Antibody variants against small ribosomal subunit protein mS42

The target is small ribosomal subunit protein mS42 from Schizosaccharomyces pombe.

Target sequence: MSFQQRFARALDVGYKNFLSKDAVRNIFAYDNHLRGLVQKECKIHQTPYRVPSDLMVQSASDPARANLFNYSSQLVNHDFFFSGLISPERPSADADLGAINLKPGIDASFGSFGELKSQMVDVGNSVFGDGWLWLVYSPEKSLFSLLCTYNASNAFLWGTGFPKFRTNAIVPLLCVNLWQYAYLDDYGLNGKKMYITKWWDMINWTVVNNRFQATRIESL

Starting antibody Fv (heavy chain H: and light chain L:, each numbered sequentially): VH: QIQLVQSGSELKKPGASVKVSCKASGYTFTNMFMHWVRQAPGQGLEWIGEINSNTGNPTYAEDFKGRFVFSLDTSVSTAYLQISSLKAEDTAVYFCARDFNVSYGAFDIWGQGTTVTVSS VL: DIQMTQSPSFLSASVGDRVTITCRASQSISSYLAWYQQKPGQPPKLLIYAASSLQSGVPDRFSGSGSGTDYTLTISSLQAEDVAVYYCQQSYRTPYTFGGGTKVEIK

Co-folded model of the target and the binder:
């Protein structure tokens, strides 16, 4: 299923109280543009075309292919971001079962979900420039933490020593897009704090918990 | 239908113990947090604490640590509140309530309440 | 502990009136606030969670608003069946705490 097909409802109606359909369509138009740039870079460098996550890993330590890394990393980040949102097709009306499993770790790391929200809003709003804010888990420390990455950088390769995904120094669980194109249309230049605040209500904690549980199963 | 059914009213003397039960039905008991809230006669609501229905790990408000003990029997989807060394000021209606959205901490289903009366 | 100050303590209004109940937290609670209705002899009933989200099955004459420390429950057109005591509750940090309640009566 294509990226656009997976989010067809969001392209049709947007995310109620968060992102208008026009803002979503603009982000996806940029995503499509980046996919074209990836294909062009693959031709330039005679790199076989593969899914963005493979291209991201292959190009991460190669300065000659920096553009391929930036474009493919941003595509991976977009997928992770939108996949973590409550779907417009299935707005949650029932108990948040994903949050139940996360609560002990969130409480231990941040004090509460409310305090995590306050920290994500404050830290995200303090980022000067374009980038991403991540919730990450450290299996070695058994703690959650926040991570900022700038530009197209990501938490998947952070601190792990490229090119190995198997080195789980940190595991990303959730991100929010802090590039201006993500919030400018609906919130304006001065609306980043409100954008992050509204994004908080759109988190699919079941997806976050699934990402967390996959980490715990591998470490057992 | 989702419901919490509590045990019947109790009349106790100071120094006695009481155990209030809260039986859940219509949802998966071990996937939620159970909360206990009390309401003294003519008074407002007071949070006693919570218990993770999966792990049995309780958290108590400070004023309730010691004499108030939460427990579970997951085989019958039942939570318990035990109060030892009862005092007259423990006279209240005791509610169990489930937290339907742990990320926001709101109680969507409440038991009918159990009146505990402590008098000499 | 986070103290929740609720006002007014008592309110008398006519059917059809717009009713406003306020709740102030002793610190910012980032919209981690719920509103409950309690009728005599009954348990509380959830009306609003996350400051402004209407619980399923609750009439849309009920609404919640606010942020930071200051929150409001509004009944746009009071009905006879709305006679109750209303409570706010914060869930930002344990221990969870309730407001003192607002008793609403019909004139």
């Amino acid at each position: 299923m294509s990226f656009q097909q997976r989010f067809a409802r969001a392209l049709d109606v947007g995310y109620k109280n968060f992102l208008s359909k026009d803002a979503v369509r603009n982000i996806f138009a940029y995503d499509n543009h980046l996919r074209g740039l990836v294909q062009k870079e693959c031709k330039i460098h005679q790199t076989p075309y593969r899914v963005p996550s493979d291209l991201m890993v292959q190009s991460a330590s190669d300065p000659a292919r920096a553009n391929l890394f930036n474009y493919s990393s941003q595509l991976v980040n977009h997928d992770f971001f939108f996949s973590g949102l409550i779907s417009p097709e299935r707005p949650s009306a029932d108990a948040d079962l994903g949050a139940i499993n996360l609560k002990p770790g969130i409480d231990a790391s941040f004090g509460s979900f409310g305090e995590l929200k306050s920290q994500m809003v404050d830290v995200g709003n303090s980022v000067f420039g374009d980038g991403w804010l991540w919730l990450v888990y450290s299996p070695e420390k058994s703690l959650f933490s926040l991570l900022c990455t700038y530009n197209a950088s990501n938490a998947f390769l952070w601190g792990t020593g490229f090119p190995k995904f198997r080195t789980n120094a940190i595991v990303p669980l959730l991100c929010v897009n802090l590039w201006q194109y993500a919030y400018l249309d609906d919130y304006g230049l001065n609306g980043k704090k409100m954008y992050i605040t509204k994004w908080w209500d759109m988190i699919n904690w079941t997806v976050v918990n699934n990402r967390f549980q996959a980490t715990r199963i591998e470490s057992l | 239908q989702i419901q919490l059914v509590q045990s019947g009213s109790e009349l106790k003397k100071p120094g006695a113990s009481v155990k209030v039960s809260c039986k859940a039905s219509g949802y998966t008991f071990t996937n939620m947090f159970m909360h206990w809230v009390r309401q003294a006669p003519g008074q407002g609501l007071e949070w006693i604490g919570e218990i993770n229905s999966n792990t049995g790990n309780p958290t108590y408000a400070e004023d309730f640590k010691g004499r108030f003990v939460f427990s579970l029997d997951t085989s019958v989807s039942t939570a318990y509140l035990q109060i030892s060394s009862l005092k007259a000021e423990d006279t209240a209606v005791y509610f169990c309530a489930r937290d339907f959205n742990v990320s926001y901490g709101a109680f969507d289903i409440w038991g009918q309440g159990t009146t505990v009366t402590v008098s000499s | 502990d986070i103290q929740m100050t609720q006002s007014p303590s008592f309110l008398s209004a006519s059917v059809g009136d717009r009713v406003t109940i306020t709740c102030r937290a002793s610190q910012s609670i980032s919209s981690y606030l719920a509103w409950y209705q309690q009728k005599p002899g009954q348990p509380p009933k959830l009306l609003i969670y996350a400051a402004s989200s209407l619980q399923s099955g609750v009439p849309d004459r009920f609404s919640g608003s606010g942020s930071g420390t200051d929150y409001t429950l509004t009944i746009s057109s009071l009905q006879a069946e709305d006679v109750a005591v209303y409570y706010c509750q914060q869930s930002y940090r344990t221990p969870y705490t309730f407001g003192g309640g607002t008793k609403v009566e019909i004139k």

All structures and binding effects here are computed predictions, not experimental measurements.

Step 1. Problem: What is the likely effect of H:Ser53→Asn with L:Ser30→Asp? Solution: A large predicted loss in binding, so the starting Fv remains the working design. H:Ser53 in CDR-H2 has no lasting target contact, while L:Ser30 in CDR-L1 hydrogen-bonds to target Lys117 and Ser118. The variant cannot be placed reliably on the target. Disturbing those bonds may matter, but neither change is tested alone.

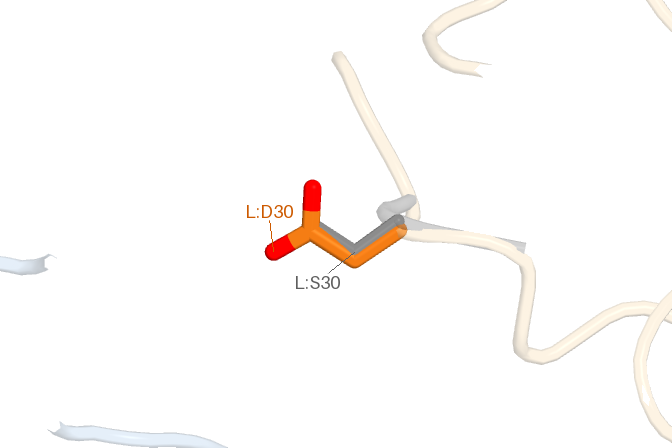
L:Ser30→Asp, with the old binder overlaid on the new pose and no target residue near enough to draw; close-ups show old side chains gray, new ones orange and target residues blue. Only one of the repeated predictions is pictured each time, with dashes for its possible hydrogen bonds; the text counts only contacts that most of the models share.

Step 2. Problem: Does the L:Tyr32→Phe variant bind better or worse than the working design? Solution: Far worse, by prediction, and it is dropped. This CDR-L1 tyrosine rests against target Phe113, Gly114 and Lys117 and hydrogen-bonds to Trp200. Phenylalanine keeps the ring but lacks the hydroxyl, and no dependable pose emerges, suggesting that the hydrogen bond helps anchor the light chain.

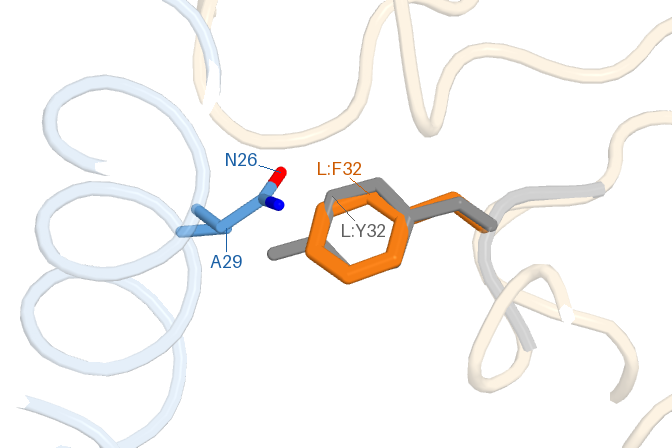
L:Tyr32→Phe, with the old binder overlaid on the new pose, beside target Asn26 and Ala29.

Step 3. Problem: Is there any binding benefit from H:Ser103→Asn? Solution: Yes, a predicted benefit, and the change enters the working design. Both residues lie against target Phe113 from CDR-H3, but the pose shifts. The longer polar side chain may fit better, although the shared contact does not explain the gain.

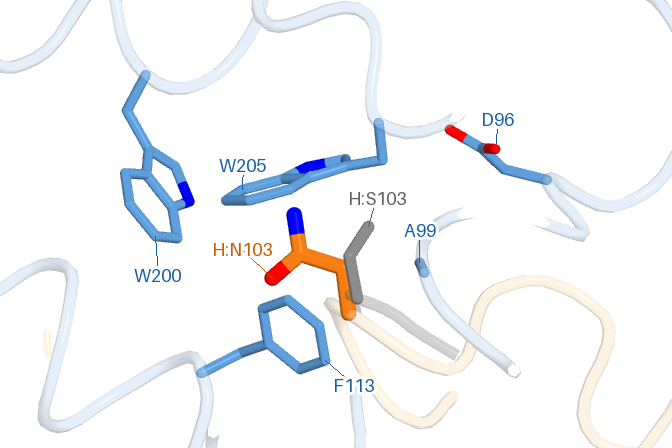
H:Ser103→Asn among target Asp96, Ala99, Phe113, Trp200 and Trp205.

Step 4. Problem: Does H:Ser53→Phe make the binder stickier to the target? Solution: No, it is predicted to be far less sticky, so serine stays. Although the serine makes no consistent target contact, replacing it with a bulky ring leaves the pose uncertain. The contacts offer no explanation.

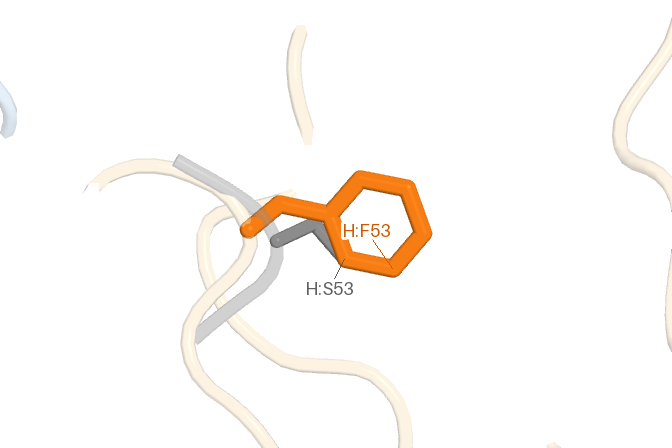
H:Ser53→Phe, with the old binder overlaid on the new pose and no target residue within drawing range.

Step 5. Problem: What does H:Ser53→Glu do to affinity? Solution: It sharply reduces predicted affinity and is not kept. Again, no steady contact is at stake, yet no reliable pose results. Amide, aromatic and acidic replacements have all fared badly here, the first alongside another change, so CDR-H2 may need a small residue to hold its shape.

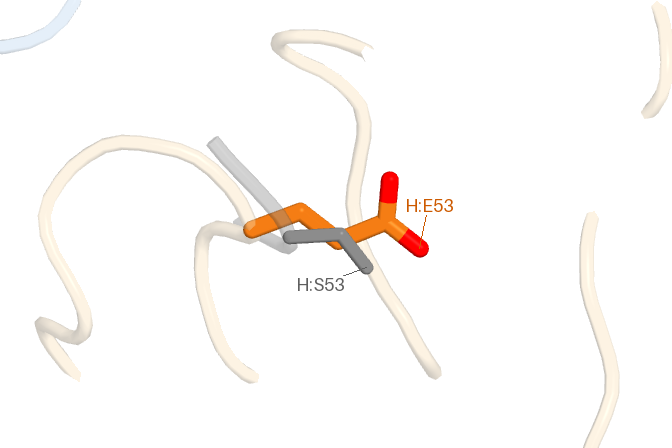
H:Ser53→Glu, with the old binder overlaid on the new pose and no target residue close enough to show.

Step 6. Problem: Do H:Phe33→Gln and H:Val102→Lys together give tighter, looser or the same binding? Solution: Much looser predicted binding, and both are discarded. In the working design, H:Phe33 in CDR-H1 touches target Lys103, and H:Val102 in CDR-H3 nestles against target Ala99, Ile100 and Lys103. The variant has no trustworthy pose. Lost nonpolar packing or a positive charge near target Lys103 could be responsible.

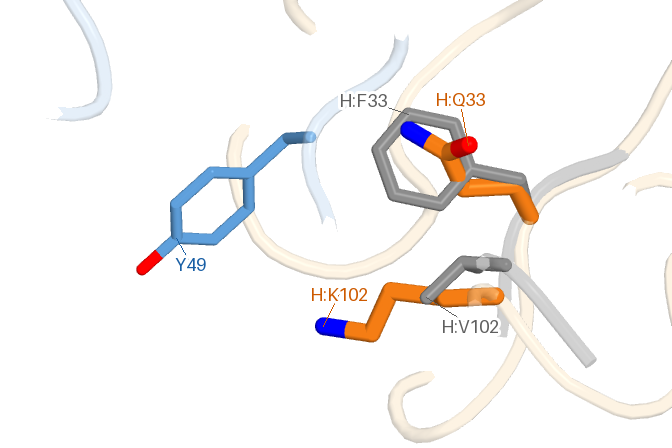
H:Phe33→Gln and H:Val102→Lys, with the old binder overlaid on the new pose, beside target Tyr49.

Step 7. Problem: What is the likely effect of H:Asn31→Val with L:Ser31→Trp? Solution: A large computed loss in binding, so the working design stands. H:Asn31 in CDR-H1 leans on target Leu97, while L:Ser31 in CDR-L1 only grazes target Lys117. The new contacts cannot be assigned reliably. Tryptophan might crowd the interface, or branched valine might distort its loop.

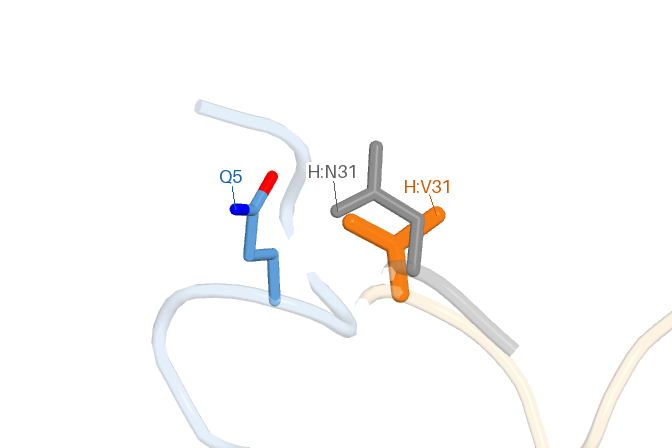
H:Asn31→Val, with the old binder overlaid on the new pose, beside target Gln5.

Step 8. Problem: Does the variant with H:Phe33→Met and H:Val102→Thr bind better or worse than the working design? Solution: Better, by prediction, and both changes carry forward. Methionine reaches target Ile100 as well as Lys103. Threonine preserves valine's packing and adds a backbone hydrogen bond to target Asp96. Elsewhere, H:Asn52 now touches target Ile100 and hydrogen-bonds to its backbone, H:Asn54 hydrogen-bonds to target Asn101, and H:Met32 loses contact with target Ala95. Flexible methionine and valine-sized threonine may seat the loops better along this helix, but the credit belongs to the pair.

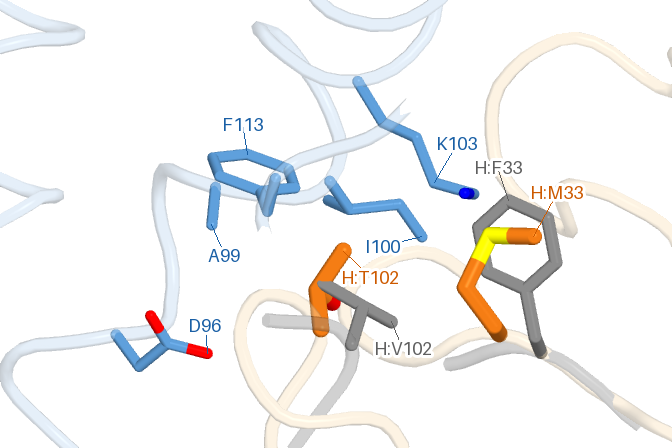
H:Phe33→Met and H:Val102→Thr with target Asp96, Ala99, Ile100, Lys103 and Phe113.

Step 9. Problem: Is there any binding benefit from H:Thr102→Val with L:Tyr92→His? Solution: None; the pair is a severe predicted liability and is dropped. H:Thr102 makes the bond to target Asp96. L:Tyr92 in CDR-L3 lies across target Gly114, Glu115 and Ser118, with a hydrogen bond to Ser118 and a backbone one to Ser112. The variant's pose is unresolved. Earlier designs tolerate H:Val102, so suspicion falls on histidine's shorter reach, though that change is not isolated.

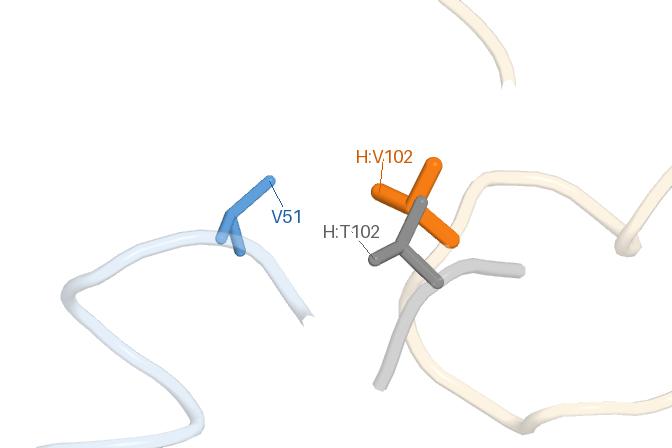
H:Thr102→Val, with the old binder overlaid on the new pose, beside target Val51.

Step 10. Problem: Does H:Thr30→Tyr make the binder stickier? Solution: No, it is modelled as far less sticky, and threonine remains. This CDR-H1 residue only brushes target Ile100, yet tyrosine leaves no convincing pose. The ring may lack room, but so slight a contact explains little.

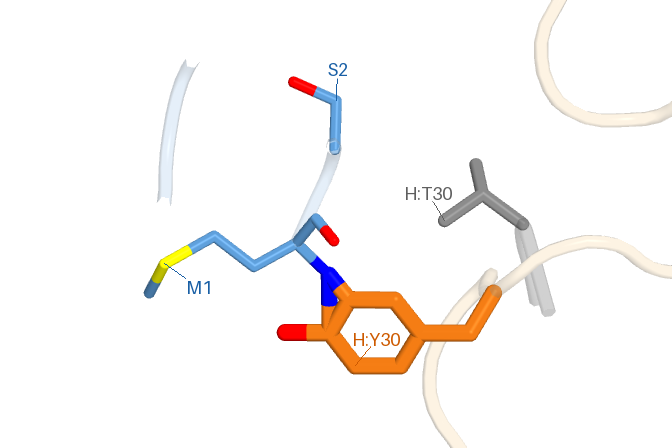
H:Thr30→Tyr, with the old binder overlaid on the new pose, beside target Met1 and Ser2.

Step 11. Problem: What does H:Glu50→Trp do to affinity? Solution: It raises predicted affinity and joins the working design. The CDR-H2 glutamate forms a salt bridge with target Lys103 but also sits near negatively charged target Asp107. Tryptophan instead packs against that lysine, while L:Ser30 loses its packing against target Lys117. Relief of repulsion, together with a broad ring against the lysine, plausibly outweighs the lost salt bridge.

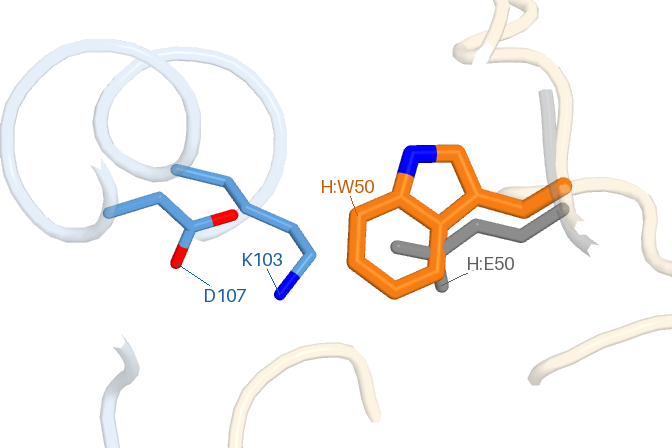
H:Glu50→Trp with target Lys103 and Asp107.

Step 12. Problem: Does L:Arg93→Tyr give tighter, looser or the same binding? Solution: About the same predicted binding, so arginine stays. Its salt bridge from CDR-L3 to target Glu115 gives way to glancing contacts with Ser112 and Glu115. H:Asn31 and H:Thr102 gain hydrogen bonds to target Asp96, and H:Met32 meets target Asp94, while some heavy-chain packing against target Leu97, Ile100 and Lys103 disappears. These gains and losses may cancel.

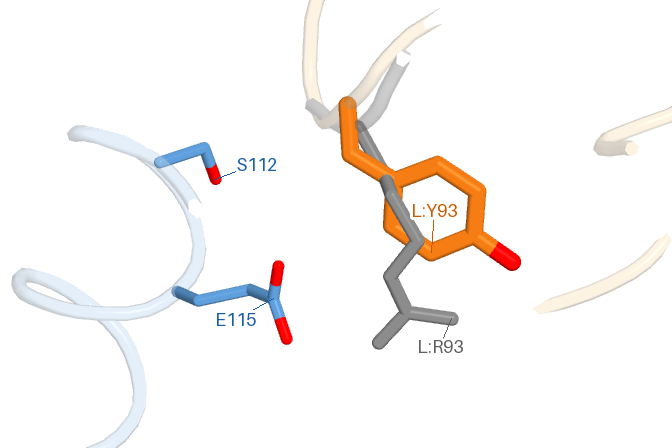
L:Arg93→Tyr with target Ser112 and Glu115.

Step 13. Problem: What is the likely effect of H:Asn103→Leu? Solution: A large predicted loss in binding, so asparagine is retained. By now asparagine contacts target Phe113 and Trp200; leucine touches target Asp96, Ala99, Phe113 and Trp205. H:Asn101 gains a hydrogen bond to target Asp96, but H:Tyr104 loses its bond to target Lys117 and its packing against Asp201, and L:Tyr32 parts from target Phe113. Leucine seems to win its own contacts at the expense of both tyrosines.

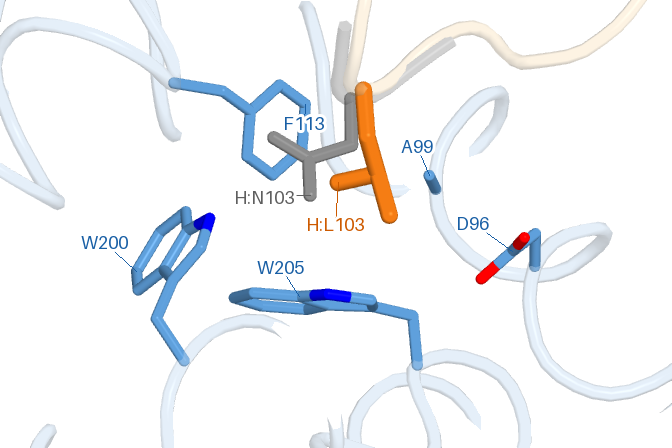
H:Asn103→Leu among target Asp96, Ala99, Phe113, Trp200 and Trp205.

Step 14. Problem: Does the variant with H:Trp50→Asp and L:Ser30→His bind better or worse than the working design? Solution: Far worse, by prediction, and neither change is kept. H:Trp50 lies against target Lys103, and L:Ser30 hydrogen-bonds to target Lys117 and Ser118; their replacements yield no reliable pose. Aspartate may revive repulsion with target Asp107, and histidine may not fit serine's place, but their effects cannot be separated.

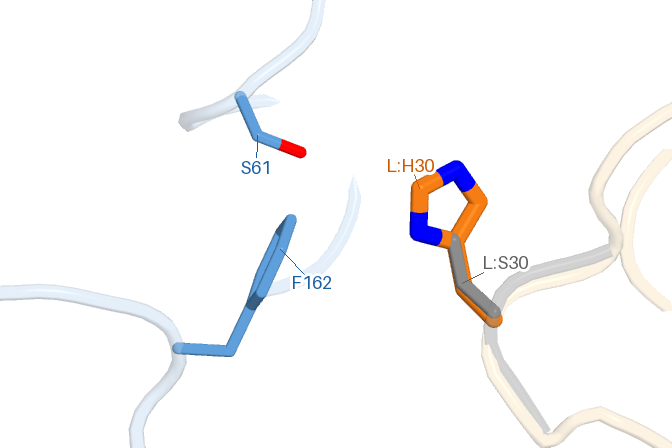
L:Ser30→His, with the old binder overlaid on the new pose, beside target Ser61 and Phe162.

The best design overall comes from step 11 and carries H:Phe33→Met, H:Glu50→Trp, H:Val102→Thr and H:Ser103→Asn. It is predicted to bind far better than the start, with a confidently modelled interface.

Final sequence: VH: QIQLVQSGSELKKPGASVKVSCKASGYTFTNMMMHWVRQAPGQGLEWIGWINSNTGNPTYAEDFKGRFVFSLDTSVSTAYLQISSLKAEDTAVYFCARDFNTNYGAFDIWGQGTTVTVSS VL: DIQMTQSPSFLSASVGDRVTITCRASQSISSYLAWYQQKPGQPPKLLIYAASSLQSGVPDRFSGSGSGTDYTLTISSLQAEDVAVYYCQQSYRTPYTFGGGTKVEIK

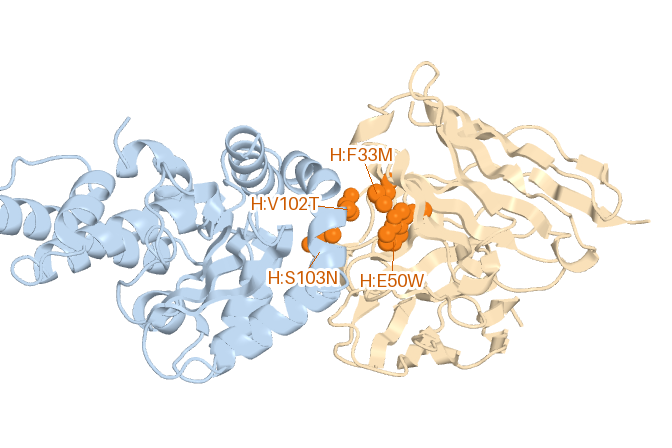
The whole final complex, with the target pale blue, the binder pale orange and side chains that differ from the start as orange spheres.

Along the target helix bearing Ile100 and Lys103, the predictions favor uncharged packing supported by hydrogen bonds: aromatic H:Trp50, flexible H:Met33 paired with compact H:Thr102, and the amides of H:Asn31, H:Asn52 and H:Asn54. Around target Phe113, Lys117, Ser118 and Trp200, they favor polar H:Asn103 and the hydroxyl-bearing ring of L:Tyr32, alongside hydrogen bonds from H:Tyr104, L:Tyr92 and L:Ser30. The salt bridge from L:Arg93 appears replaceable.

The predictions argue against enlarging H:Ser53 or H:Thr30, despite their scant contacts, against removing the hydroxyl of L:Tyr32, and against leucine in place of H:Asn103. They also favor tryptophan over an acid at H:50, where pairing with target Lys103 brings a negative charge close to target Asp107.